# Minibinder design against an Amigovirus DUF3310 protein

This site mixes exposed aromatic and aliphatic side chains with lysines, an arginine and several acids. A binder has to cover the greasy parts while finding partners for the polar groups it takes out of water. The target is a DUF3310 domain-containing protein from Amigovirus, possibly just one domain of it, and the binder is a helical miniprotein of 89 residues.

Target sequence: MTENYSAGSTVRVKRFDPPKLNDTWGGVEGLVIEDGYKADINGHKVKVTVDPFGAGTRVGMTFILHNLELIEGTVIPDKPEVDEAVEHPAHYGGADNPYEVIKVIEAWGLGFVLGNVVKYVARAGKKPGNSEVQDLKKARDYINRRIEQLEKN

Starting binder: SVSKKTRQKEIKKLKEMYKKIEKGEATKEDFKEFYEFLFEVGDRHWRNRMIAITAETAMDLAEYVLETGKVDEWTLVFIENLIELIKNA

Predicted structure:
Amino acid sequence: MTENYSAGSTVRVKRFDPPKLNDTWGGVEGLVIEDGYKADINGHKVKVTVDPFGAGTRVGMTFILHNLELIEGTVIPDKPEVDEAVEHPAHYGGADNPYEVIKVIEAWGLGFVLGNVVKYVARAGKKPGNSEVQDLKKARDYINRRIEQLEKN
Amino acid sequence: SVSKKTRQKEIKKLKEMYKKIEKGEATKEDFKEFYEFLFEVGDRHWRNRMIAITAETAMDLAEYVLETGKVDEWTLVFIENLIELIKNA
Repeated sequence: MTENYSAGSTVRVKRFDPPKLNDTWGGVEGLVIEDGYKADINGHKVKVTVDPFGAGTRVGMTFILHNLELIEGTVIPDKPEVDEAVEHPAHYGGADNPYEVIKVIEAWGLGFVLGNVVKYVARAGKKPGNSEVQDLKKARDYINRRIEQLEKN
Repeated sequence: SVSKKTRQKEIKKLKEMYKKIEKGEATKEDFKEFYEFLFEVGDRHWRNRMIAITAETAMDLAEYVLETGKVDEWTLVFIENLIELIKNA
């Protein structure tokens, strides 16, 4: 039996087989934007608002239905209580810094490469049970890419 | 901000790679070139947070192909997401 998610349903993105995607998208919660889904050769696709930064900004993205799990169903109570409770605990990715790294990247005009350097440095060691080394290696890789860009010119 | 002409060129190239992958015709060299192209998209659109992170996700998926030889099911989905974000930029 295929589960069907109505607009307004709360979902969670399951873990991905490519493990790097889970750094950004695994466990992210969102709201289904449109009733039903569009089936095509790549599966049943669902439009979901997501906030991968935990910054309160939501953007519509397409996800494959089988990678979404339903948290709260088609009968949605009044939004104020659900929004308050769900948004704070479920979307919380940036609460440990009043100057969220995205705001710093924009304010400093860091661009893509240096912005990612700062992103991974700011995140290093803050993810439970992970991989401060992995974050530092990612930051190092972006630094190296910038150096290479400058040396080729 | 990124010009409409540049965004149209980006979308065209994303759609071309989408079709190669869908047909099973994308080579390892195609994915290397695609990775560098996505890097440039992210760099060009750095002020648009969702384009930047989606370009990075597509880069991770291209790298996954280069490392494993497997095209994950999410590859085409995130290419589509990137196209849509650029259209609406």

All structures and outcomes come from a prediction model and its score, not from experiments. Each design mutates the current lead, initially the starting binder, and is compared with it.

## 1. T57G + E80Y

Binder T57 touches target L21 and hydrogen-bonds to W25, while binder E80 forms a salt bridge with target K45. The design is far inferior by the score, and the model cannot place it reliably. Glycine removes a hydrogen-bonding side chain and may loosen helix 3, and tyrosine removes a charge pair. Either could be responsible.

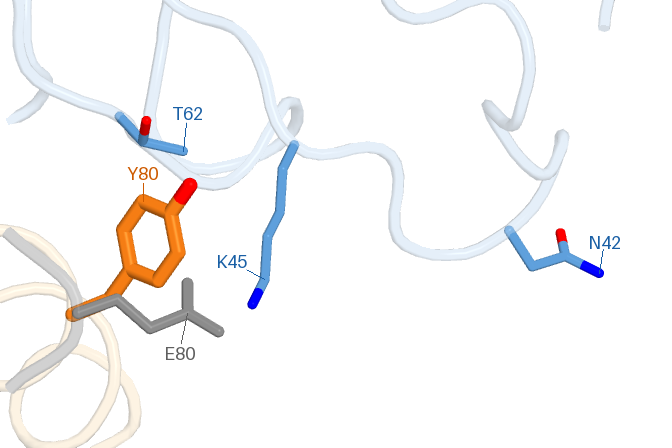
E80Y near target N42, K45 and T62, with the old side chain gray, the new one orange and target residues blue. Throughout, dashed lines are the polar contacts of just the one model drawn; the description keeps to bonds found in a majority of the models.

## 2. L61Y + E73Q

Binder L61 rests against target L21. Binder E73, in a loop, touches target I64 and hydrogen-bonds to H66. The score is essentially unchanged, so the lead stays. Y61 still meets L21, and Q73 keeps I64 while bonding to the target's N42 backbone instead. Binder W74 also trades contacts, and the gains and losses may cancel.

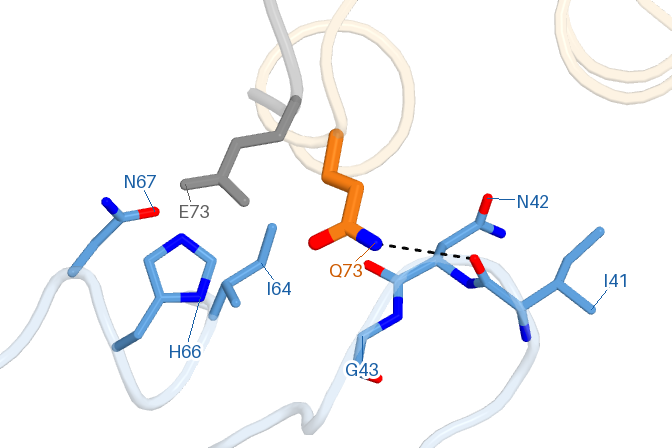
E73Q with target N42, I64, H66 and N67.

## 3. D60W + N81S

Binder D60 lies against target K20 and pairs with K138. Binder N81 contacts target M61 and T62 and hydrogen-bonds to the T62 backbone. By the model, this design is much less likely to bind, and its position is uncertain. Tryptophan may crowd the lysines, or serine may fall short of the backbone.

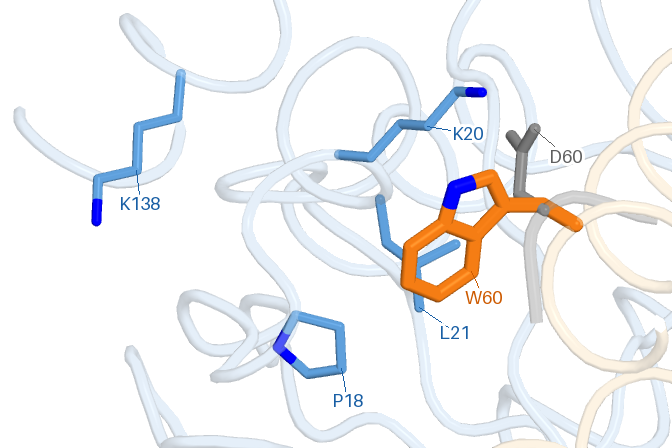
D60W among target P18, K20, L21 and K138.

## 4. E73H

The lead's E73 contacts target I64 and H66. With histidine there, the design is inferior by the score. H73 only grazes target N42, I64 and N67. Since glutamine is tolerated in design 2, lost charge seems a weaker explanation than a ring that lacks the flexible reach to find a hydrogen bond.

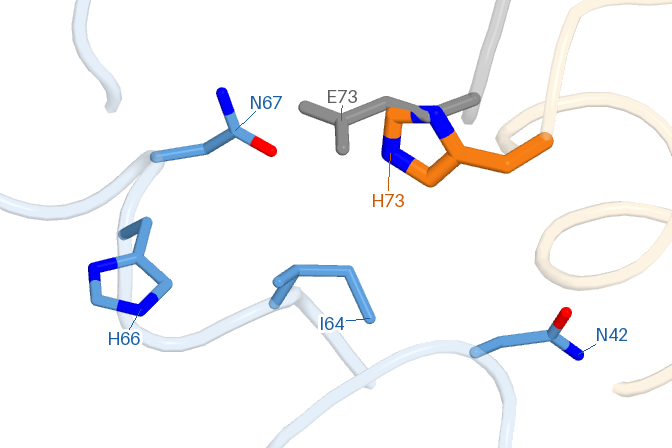
E73H beside target N42, I64, H66 and N67.

## 5. E56D + N81R + L85Y

Binder E56 forms a salt bridge with target K119 and hydrogen bonds with Y120 and Y142. Binder N81 holds the target's T62 backbone, and both it and L85 touch target M61. The model finds binding far less likely and settles on no dependable arrangement. Aspartate may be too short for the polar network, or the larger residues may crowd M61.

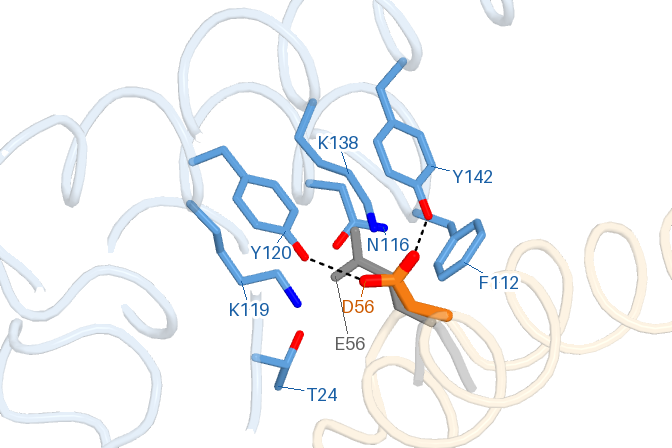
E56D with target K119, Y120 and Y142.

## 6. E63Q

Binder E63 forms a salt bridge with target K20. The design is level with the current lead by the score and is not kept. Q63 hydrogen-bonds to the same lysine, so a neutral partner appears sufficient, perhaps because binder E67 also pairs with K20.

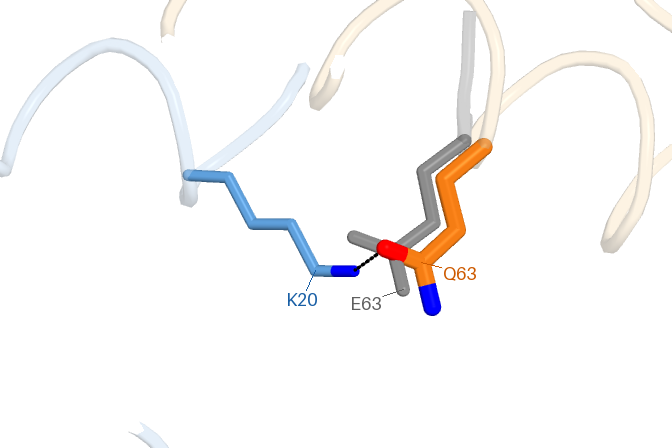
E63Q next to target K20.

## 7. W46Y + T57V + V77H

Binder W46 covers target I105, G109, G111 and F112. Binder T57 bonds to target W25, and binder V77 meets target I64. By the score, the result is greatly inferior, with no trustworthy complex to inspect. Tyrosine offers a smaller ring, valine lacks the hydroxyl, and histidine puts polarity against isoleucine. Both designs that replace T57 fare badly, though neither isolates it.

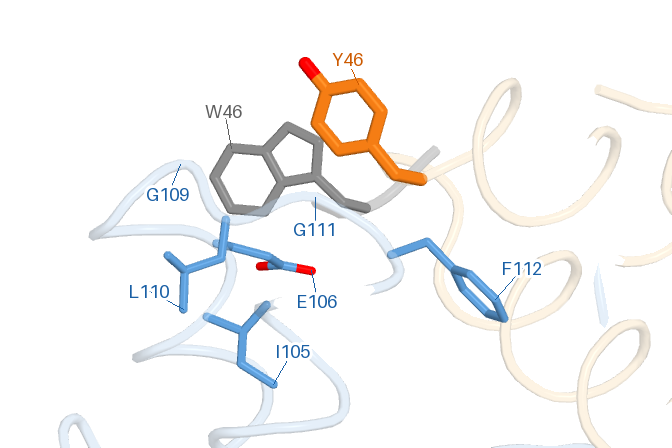
W46Y against target I105, G109, G111 and F112.

## 8. M50R + Y64F

Binder M50 sits among target P52, V59 and M61, and binder Y64 touches target P18. The model rates this design less likely to bind. R50 retains only V59, and F64 has no consistent partner. A charged group probably suits methionine's nonpolar patch poorly, although the two effects are not separated.

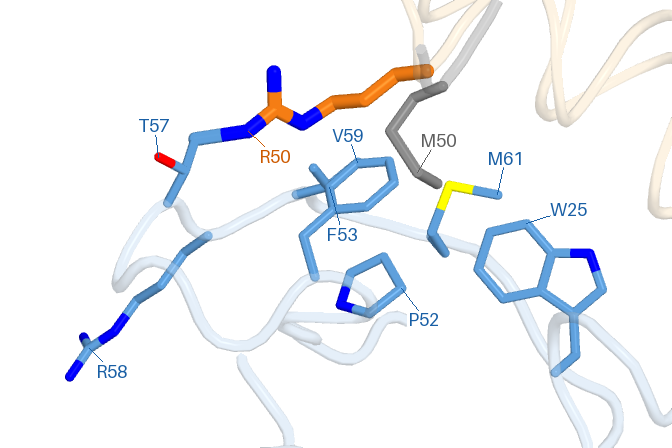
M50R near target P52, V59 and M61.

## 9. D60Q

Binder D60 touches target K20 and forms a salt bridge with K138. The mutant is superior by the score and becomes the current lead. Q60 stays against K20 but gives up the bridge. Meanwhile binder Y35 bonds to target K138, M50 reaches target W25, and E56 meets target N116. A longer, neutral side chain may let helix 3 seat better.

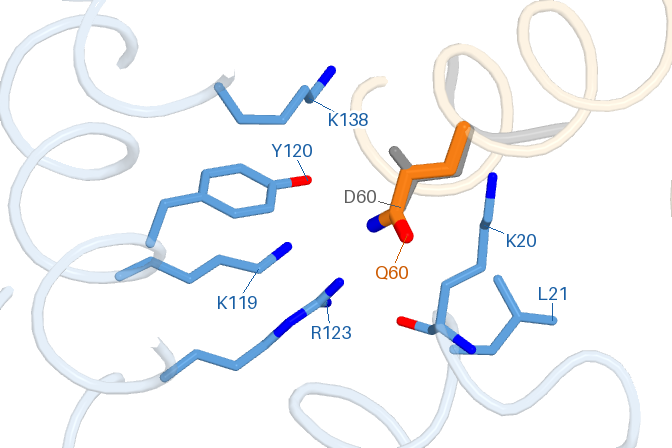
D60Q with target K20, L21, Y120 and K138.

## 10. F78Q

Binder F78, on helix 4, lies against target W25 and M61. Replacing it makes binding less likely, by the model. Q78 merely brushes target M61 and T62, the contacts gained in design 9 disappear, and binder D72 comes close to target D17, another acid. An amide is probably a poor substitute for a ring on this hydrophobic surface.

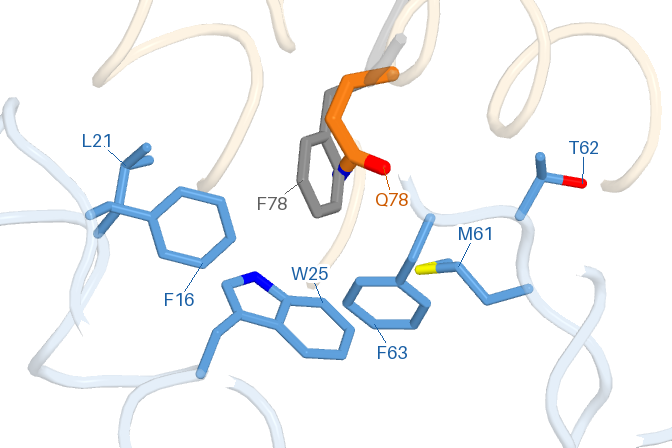
F78Q among target W25, M61, T62 and F63.

## 11. D43E + Y64V

In the current lead, binder D43 touches target F112 and hydrogen-bonds to Q149, while binder Y64 has no lasting contact. This design is more likely to bind, by the model, and both mutations carry forward. E43 keeps the same partners, and V64 just reaches target K20. Binder Q60 gains a hydrogen bond to target Y120, though other contacts are lost. These shifts do not show which mutation helps.

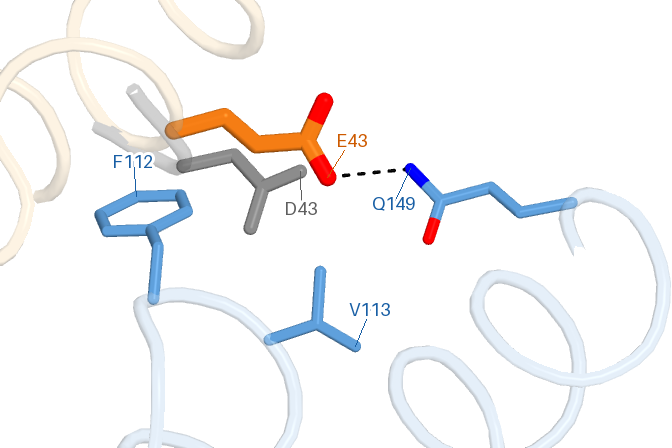
D43E beside target F112, V113 and Q149.

## 12. Q60D

Binder Q60 now touches target L21 and bonds to Y120. Restoring aspartate is inferior by the score. D60 regains the salt bridge with target K138, but it loses the Y120 bond and sits near target D23. Repulsion between the acids may outweigh the bridge, which would also fit design 9.

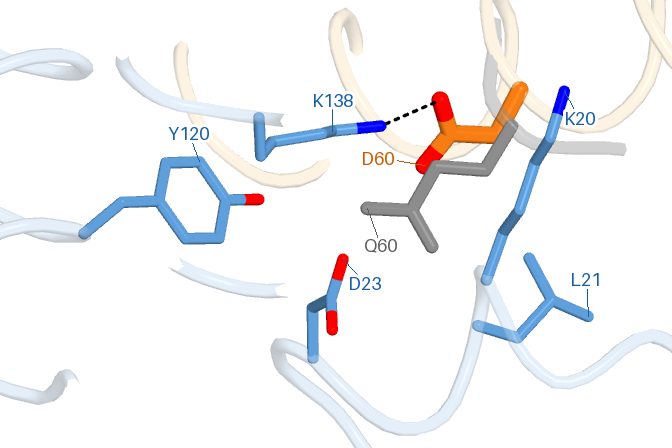
Q60D with target K20, D23, Y120 and K138.

## 13. R49P + I53L + W74N

Binder R49 touches target F53 and I102 and pairs with E106. Binder I53 meets target T24, W25 and F53. Binder W74 contacts target V13 and F63 and bonds to N67. Together the mutations are superior by the score, giving a new current lead.

P49 keeps both nonpolar contacts without the salt bridge, and proline often suits the start of a helix. L53 adds target P52. N74 preserves the N67 bond and lies against target F16 and L21. A closer fit is plausible, but the credit cannot be divided.

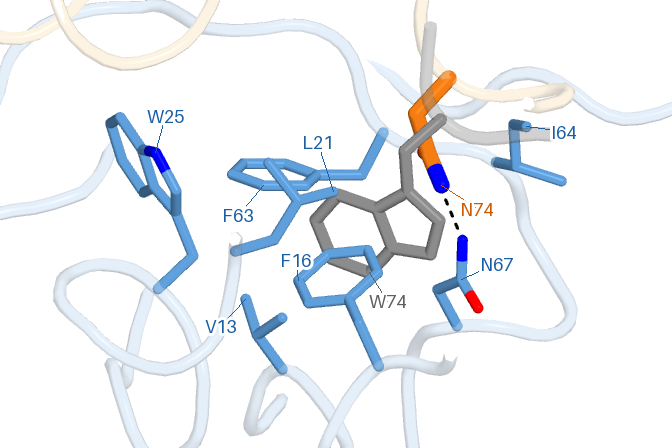
W74N among target V13, F16, L21, F63 and N67.

## 14. F39H

Binder F39, on helix 2, covers target F112, V113 and R145. The histidine variant is less likely to bind, by the model. H39 makes no persistent contact, binder E36 loses its bridge to target R145, and binder E56 loses its bonds to target K119 and Y120. The phenyl ring probably steadies the neighboring polar network as well as burying nonpolar surface.

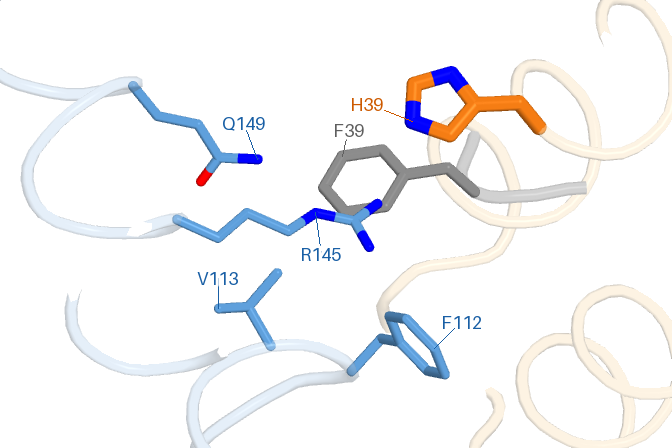
F39H near target F112, V113, R145 and Q149.

## 15. E43Y + L53W

Binder E43 touches target F112 and bonds to Q149, and binder L53 fits among target T24, W25, P52 and F53. The score marks this design as inferior to the current lead. Y43 contacts target F112 and V113 but loses the hydrogen bond. W53 leaves T24, W25 and P52 for target I102, I105, N116 and K119. Its ring may be too large for leucine's pocket, though either mutation could cause the decline.

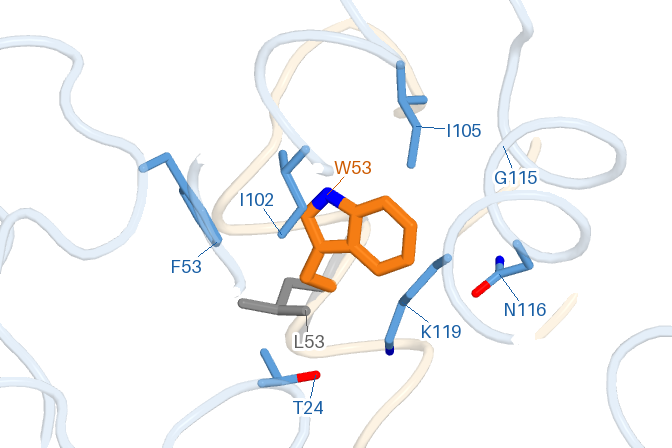
L53W with target F53, I102, I105, N116 and K119.

## What the target wants

The best binder is design 13, which carries D43E + R49P + I53L + D60Q + Y64V + W74N. By the model, it is far more likely to bind than the starting binder, and its interface is confidently predicted.

Final binder: SVSKKTRQKEIKKLKEMYKKIEKGEATKEDFKEFYEFLFEVGERHWRNPMIALTAETAMQLAEVVLETGKVDENTLVFIENLIELIKNA

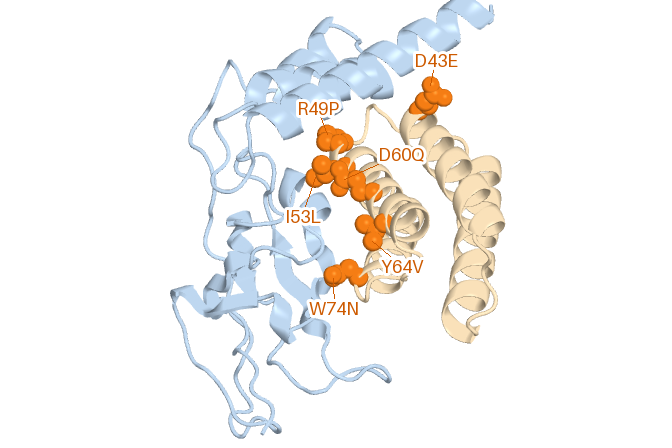
The final complex, with the target pale blue, the binder pale orange and the changed side chains as orange spheres.

The predictions favor phenylalanine at binder 39, over target F112 and V113, and at binder 78, against target W25 and M61. Single polar substitutions hurt at both. Binder W46, P49, M50 and L53 complete the nonpolar cover, although the evidence for them comes from combined mutations.

Among polar positions, the clearest preference is glutamine over aspartate at binder 60, near target Y120 and D23. The favored design also keeps binder E56 at target K119, Y120 and Y142, T57 at W25, and N81 at the T62 backbone. Every design altering one of these three fares much worse, always with other mutations present. Binder E43 and N74 supply hydrogen bonds to target Q149 and N67, while binder 63 and 73 accept either glutamate or glutamine.

The predictions argue against histidine at binder 73 and, less firmly, against arginine at 50 or tryptophan at 53. They also discourage keeping a salt bridge for its own sake, especially when it places an acid beside target D23.